Designing a nanobody against a DUF4157 domain-containing protein

The target is a DUF4157 domain-containing protein from Burkholderiaceae, possibly just one domain of it. The site combines several helices, a short strand and neighboring loops.

Target sequence: MKIRIHSIWRVVPVPVIVVRRLPGRVVGISLGPLVLVRHGYHDDWPTLVHELEHCKQFWRGGAVIHLVRYLADPKYRLRTEIEAYRAELAACPPAERKGRLYDSADALAFGYGLGVDARACRRLLRVPG

Starting nanobody: QVQLQESGGGLVQAGGSLRLSCAASGTFFSIYTAGWYRQAPGKERELVASITPDGSTNYADSVKGRFTISRDNAKNTVYLQMNSLKPEDTAVYYCAVALSFPFGRLPPPEYWGQGTQVTVSS

Modelled complex:
Amino acid sequence: MKIRIHSIWRVVPVPVIVVRRLPGRVVGISLGPLVLVRHGYHDDWPTLVHELEHCKQFWRGGAVIHLVRYLADPKYRLRTEIEAYRAELAACPPAERKGRLYDSADALAFGYGLGVDARACRRLLRVPG
Amino acid sequence: QVQLQESGGGLVQAGGSLRLSCAASGTFFSIYTAGWYRQAPGKERELVASITPDGSTNYADSVKGRFTISRDNAKNTVYLQMNSLKPEDTAVYYCAVALSFPFGRLPPPEYWGQGTQVTVSS
Repeated sequence: MKIRIHSIWRVVPVPVIVVRRLPGRVVGISLGPLVLVRHGYHDDWPTLVHELEHCKQFWRGGAVIHLVRYLADPKYRLRTEIEAYRAELAACPPAERKGRLYDSADALAFGYGLGVDARACRRLLRVPG
Repeated sequence: QVQLQESGGGLVQAGGSLRLSCAASGTFFSIYTAGWYRQAPGKERELVASITPDGSTNYADSVKGRFTISRDNAKNTVYLQMNSLKPEDTAVYYCAVALSFPFGRLPPPEYWGQGTQVTVSS
């Protein structure tokens, strides 16, 4: 287990804990103010950016209130995941972005209990221009 | 390890029906989101339908109202009932599963079946 410190908004520290295993095939988890990331993905900057965006959402969304809304409200969950995947895609090298867009849209549609199909998710995750 | 085996594909006339089954081997199927993808020749793979562990469903617009996904956790099986089939539904249909986990960054589905051909003739 390794601990690394990243920051959001340049000044708020975020502990990133590198772990050997996570439940199922999960590669990273945002637990409010901190991140767990699976070994092997801890150097994948776009994945870290995804989780850091959730950390920003935690503080902007009222901490515990954000966590409750995420679990209880599918629309809020969809919006927050769209934000995190968009941030991830923006941090992704251009040559890899299309493939990552498709993979991210499938993950968004398939894995979060949302009412949105993968084609709609691809439209929601596209970065203009 | 999770292994998936599709069945129920075949040739059917337009307007007909087919029921696809996907039998999962391995433990903890009940905690996985399951779904069906399809890929026609020369086209991108697309998600057709998915069903979460708690029974929430998601459908592609092109199949909504005609296809129904369901699951039987006791039999580790997911089903796709396909009614009012059209020639454009012709594709290889793949079963897939992924763990649904709140607050988690998920990869795309990693466990896939071998595929079953569905051909809809006019």

Numbering runs sequentially along each chain, without an antibody numbering scheme. All structures and binding effects here come from computation rather than measurement. Each round tests one replacement in the nanobody against the parent, the best design so far.

1. Problem: How does asparagine 58 to serine compare with the parent? Solution: It probably matches the parent, which is kept. In CDR2, Asn58 touches target Gly115 and hydrogen-bonds to the backbone of target Val116. Serine is shorter but also polar. The variant cannot be placed reliably, so whether it preserves that bond is unknown.

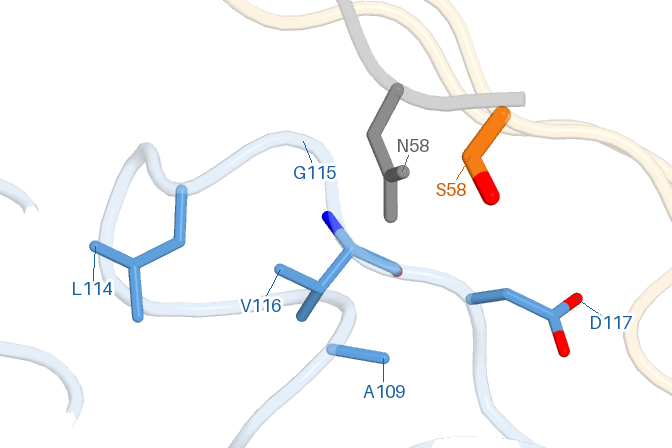
Asparagine 58 to serine near target Gly115 and Val116, with the old side chain gray, the new one orange and target residues blue. Dashes in these pictures mark polar contacts in a single prediction; some don't hold up in repeat predictions, and the text doesn't count them.

2. Problem: Up, down or flat: what does serine 100 to threonine do to binding? Solution: Up, by prediction, and it becomes the parent. This CDR3 residue trades a hydrogen bond to the backbone of target Gly111 for packing against it, plausibly helped by threonine's extra methyl. Target Asp106 also exchanges a salt bridge with binder Arg45 for a hydrogen bond with binder Tyr37.

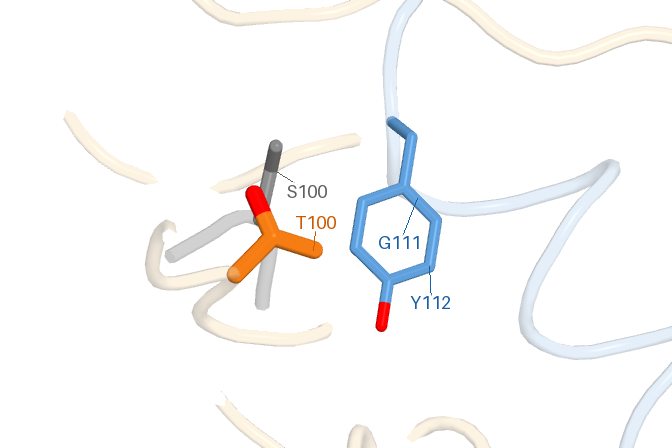
Serine 100 to threonine beside target Gly111 and Tyr112.

3. Problem: Would glycine 35 to phenylalanine be a step backward? Solution: Yes, predicted binding worsens sharply. Gly35 in CDR1 only grazes target Phe110, which several binder residues already surround. The variant has no dependable pose, but a second ring probably finds too little room.

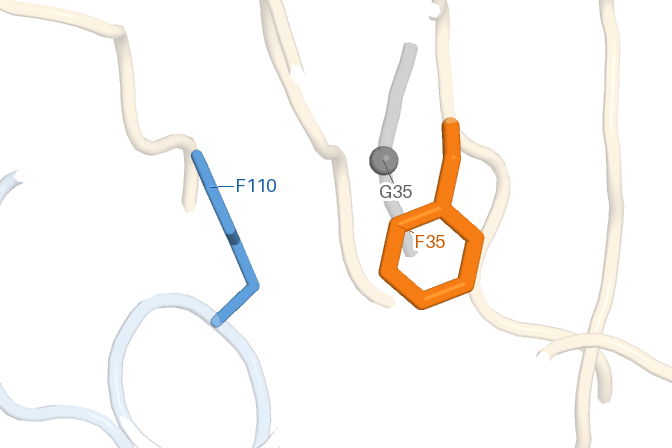
Glycine 35 to phenylalanine beside target Phe110.

4. Problem: Does phenylalanine 103 to tryptophan strengthen the hold on the target? Solution: No, binding is expected to weaken. Phe103 in CDR3 nestles against target Leu67, Tyr70 and Leu71, while its backbone pairs with target Ser30. The larger ring may fit this hydrophobic patch poorly, though its placement is uncertain.

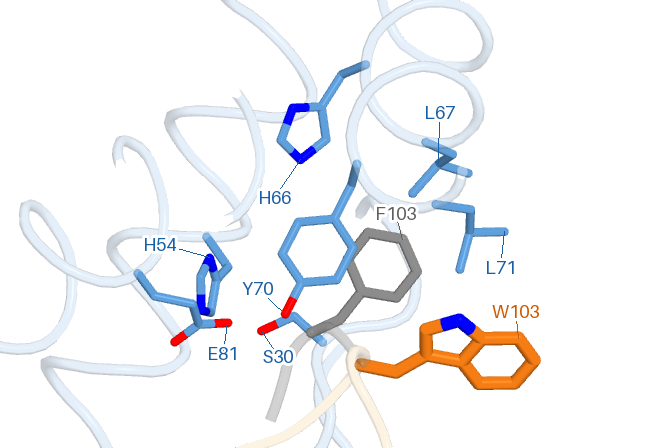
Phenylalanine 103 to tryptophan among target Ser30, Leu67, Tyr70 and Leu71.

5. Problem: Is alanine 96 to glutamate a gain, a loss or a wash? Solution: A predicted loss. Ala96, at the base of CDR3, just brushes target Phe110. No trustworthy pose emerges, but a longer, charged side chain plausibly suits these nonpolar surroundings badly.

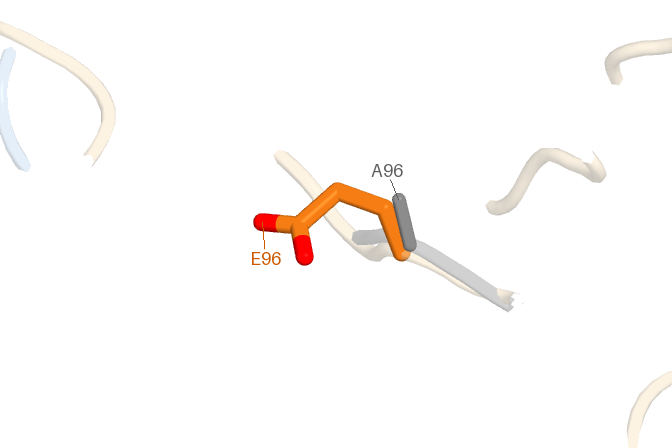
Alanine 96 to glutamate laid onto the parent's pose, with no target residue close enough to draw.

6. Problem: How does glycine 104 to alanine measure up against the parent? Solution: It probably outperforms the parent by a wide margin, and is carried forward. This CDR3 position keeps its backbone hydrogen bond to target Tyr112 and gains contact with target Val26, although binder Arg105 leaves target Val27. The methyl may both fill a small hydrophobic gap and stiffen the loop.

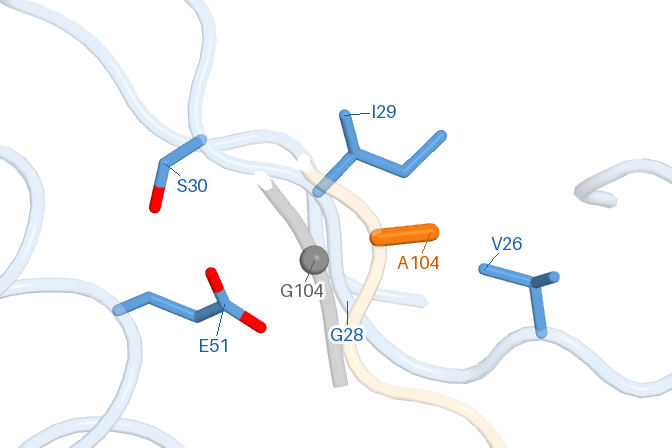
Glycine 104 to alanine near target Val26, Gly28 and Ile29.

7. Problem: Does glutamate 110 to aspartate send binding up, down or nowhere? Solution: Down, in the prediction. Glu110 in CDR3 lies against target Gly24 and Arg25, whereas aspartate reaches only Arg25. The charge is unchanged, so the shorter reach is a likely cause.

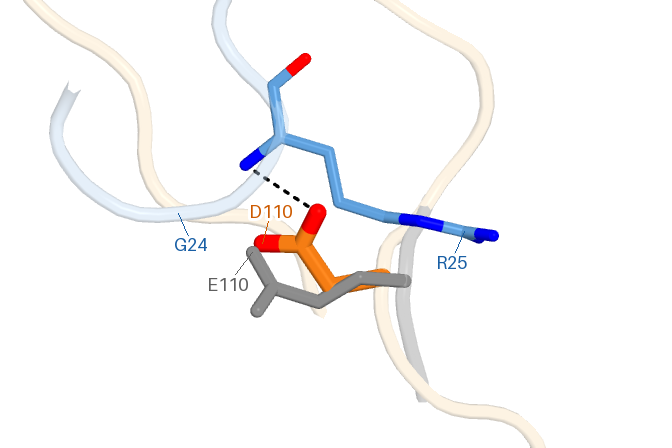
Glutamate 110 to aspartate beside target Gly24 and Arg25.

8. Problem: Would phenylalanine 103 to leucine set the binder back? Solution: Yes, computed binding worsens. Leucine keeps the contact and backbone hydrogen bond with target Tyr70, but loses target Leu67 and Leu71 and the pairing with Ser30. Being hydrophobic seems insufficient without the shape to span the patch.

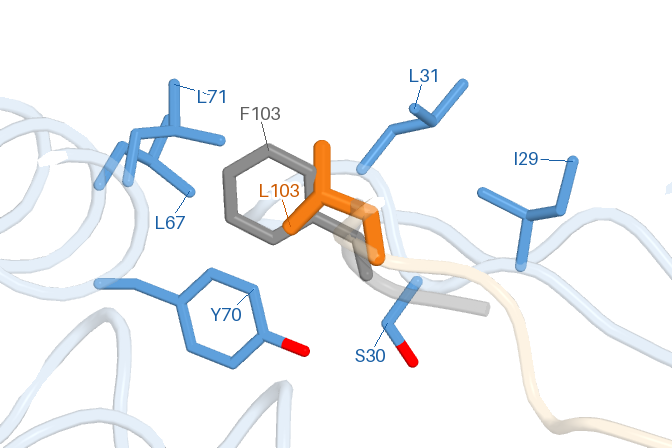
Phenylalanine 103 to leucine among target Ser30, Leu67, Tyr70 and Leu71.

9. Problem: Does serine 50 to phenylalanine tighten the grip? Solution: No, predicted binding gets much weaker. Ser50 in CDR2 rests against target Phe110 and hydrogen-bonds to its backbone. Phenylalanine lacks the hydroxyl for that bond and probably crowds the spot, though the variant's pose is unresolved.

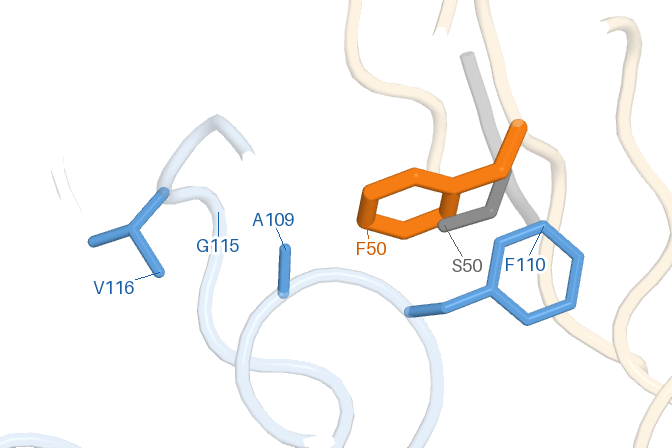
Serine 50 to phenylalanine near target Ala109 and Phe110.

10. Problem: Gain, loss or wash for phenylalanine 103 to glycine? Solution: A loss, as modelled. The backbone bonds to target Ser30 and Tyr70 survive, but all packing against target Leu67, Tyr70 and Leu71 disappears. With tryptophan and leucine also falling short, phenylalanine's particular size and shape appear to matter.

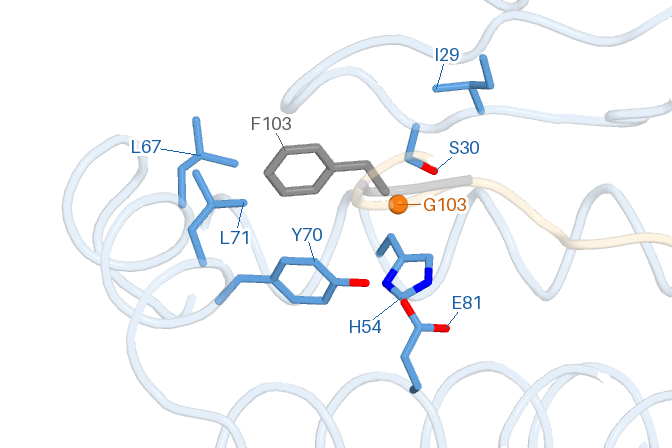
Phenylalanine 103 to glycine near target Ser30, Leu67, Tyr70 and Leu71.

11. Problem: How does leucine 106 to histidine fare against the parent? Solution: It probably underperforms. Like leucine, histidine at this CDR3 position touches target Gly111 and Tyr112, but the backbone hydrogen bond to Tyr112 is gone, and binder Pro107 loses target Val26. The rigid ring may nudge the loop out of place.

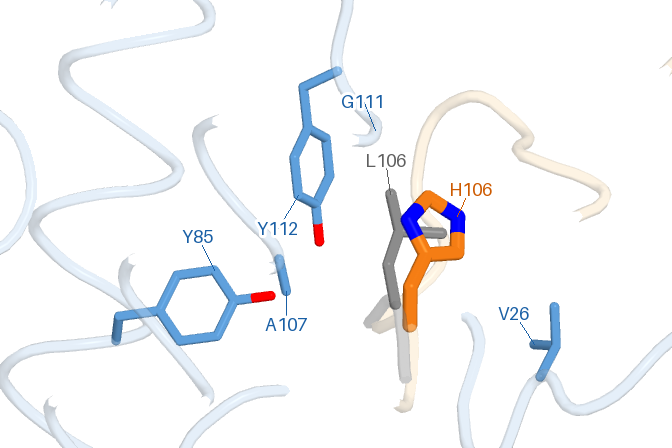
Leucine 106 to histidine near target Val26, Gly111 and Tyr112.

12. Problem: Up, down or flat for leucine 99 to asparagine? Solution: Far down, by prediction. Leu99 in CDR3 covers target Pro23 and Gly24. Asparagine still touches Gly24 but swaps packing against Pro23 for a hydrogen bond to its backbone, while binder Phe101 shifts from target Val26 to Ile29. The polar bond seems a poor substitute for nonpolar cover.

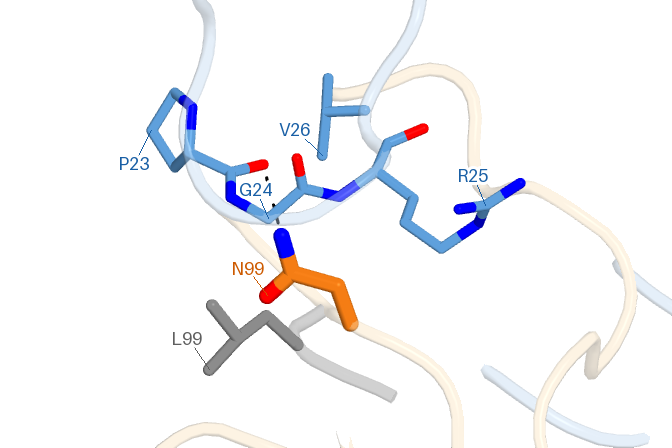
Leucine 99 to asparagine beside target Pro23, Gly24 and Val26.

13. Problem: Would threonine 100 to glutamine be a step backward? Solution: Yes, binding is expected to worsen. Glutamine gives up packing against target Gly111 and hydrogen-bonds to its backbone, as serine did. Binder Phe101 again moves from target Val26 to Ile29. Both alternatives trail threonine, suggesting that a compact fit counts for more than this bond.

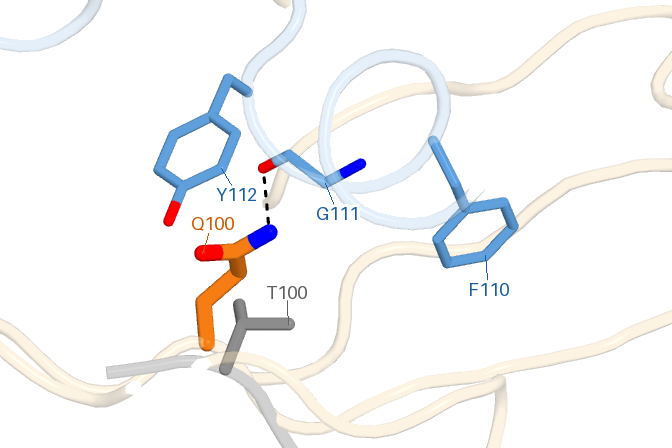
Threonine 100 to glutamine near target Phe110, Gly111 and Tyr112.

14. Problem: Does arginine 105 to glycine strengthen binding? Solution: No, it is predicted to become far weaker. Arg105 in CDR3 lies against target His50 and Tyr85 and forms a salt bridge with target Glu88, despite the like charge of target Arg100 nearby. Glycine keeps the backbone pairing with target Gly28 and adds a bond to Glu51, but losing every side-chain contact probably outweighs that.

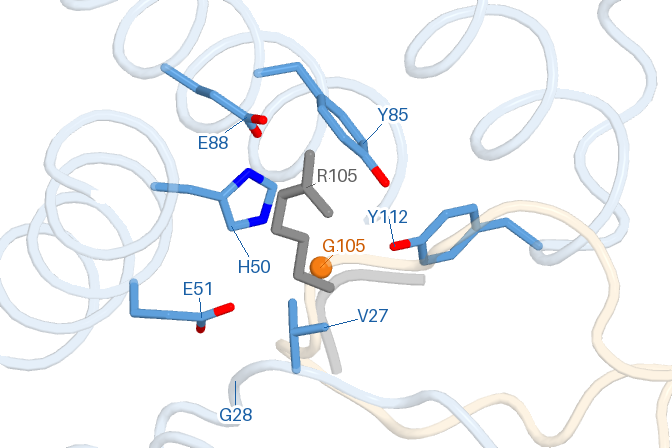
Arginine 105 to glycine among target Gly28, His50, Glu51, Tyr85 and Glu88.

15. Problem: Is leucine 106 to serine a gain, a loss or a wash? Solution: A large predicted gain, making it the parent. Serine keeps the backbone bond to target Tyr112 that histidine lost, and touches target Ala107 instead of Gly111. Binder Ala104 moves from target Val26 to Ile29, and binder Pro109 bonds to target Arg25, while binder Phe103 and Ala104 each lose a backbone bond. A small side chain may let the loop settle better, though these mixed changes do not explain the size of the gain.

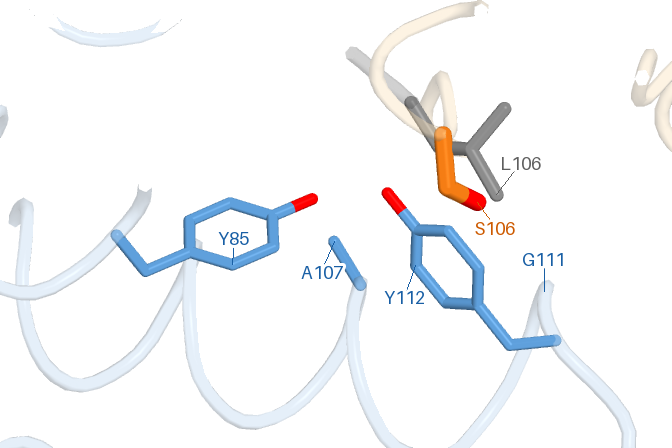
Leucine 106 to serine near target Ala107, Gly111 and Tyr112.

16. Problem: How does glycine 35 to alanine compare with the parent? Solution: It probably underperforms. Alanine makes fuller contact with target Phe110, but binder Tyr37 loses both its hydrogen bond and its packing with target Asp106. Together with the phenylalanine result, this suggests that even a methyl disturbs the fit here.

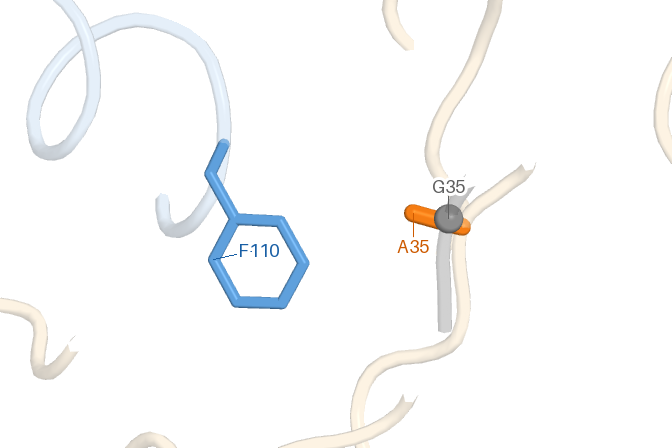
Glycine 35 to alanine beside target Phe110.

17. Problem: Does arginine 105 to tryptophan move binding up, down or not at all? Solution: Steeply down, as computed. Tryptophan touches target Val27, His50 and Glu88 and hydrogen-bonds to Glu88, but loses the salt bridge and target Tyr85. Binder Pro102 and Phe103 also leave target Leu71. Since glycine fares badly too, the position seems to need arginine's reach and positive charge.

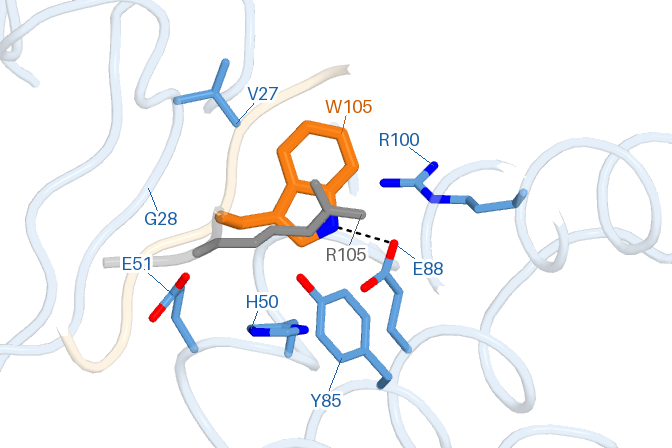
Arginine 105 to tryptophan among target Val27, His50, Tyr85 and Glu88.

The best design overall comes from round 15 and carries serine 100 to threonine, glycine 104 to alanine and leucine 106 to serine. It is predicted to bind far better than the starting nanobody, with a confidently modelled interface.

Final sequence: QVQLQESGGGLVQAGGSLRLSCAASGTFFSIYTAGWYRQAPGKERELVASITPDGSTNYADSVKGRFTISRDNAKNTVYLQMNSLKPEDTAVYYCAVALTFPFARSPPPEYWGQGTQVTVSS

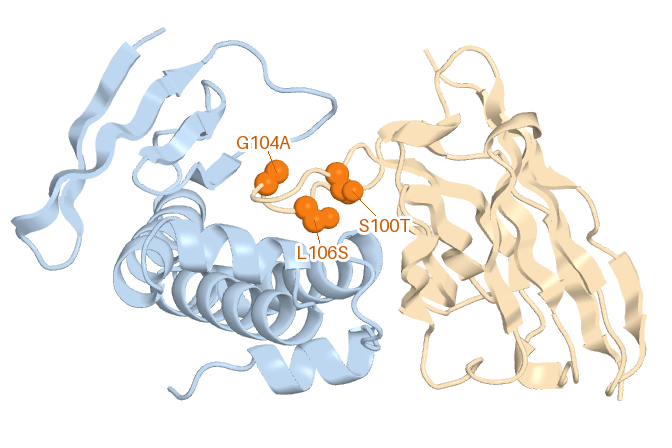
The whole final complex, with the target pale blue, the binder pale orange and side chains that differ from the start as orange spheres.

What does this target want from a binder? The predictions favor a CDR3 with arginine at 105 to pair with target Glu88, phenylalanine at 103 to span target Leu67, Tyr70 and Leu71, and nonpolar leucine at 99 over target Pro23. Between them they favor compact residues, namely Thr100, Ala104 and Ser106, and further along, glutamate over aspartate at 110.

Around target Phe110, they favor leaving room, with binder Gly35, Ser50 and Ala96, while binder position 58 appears to tolerate either asparagine or serine. They disfavor added bulk or charge near that ring, removing the charge at binder position 105, and trading snug packing for a hydrogen bond at binder positions 99 and 100.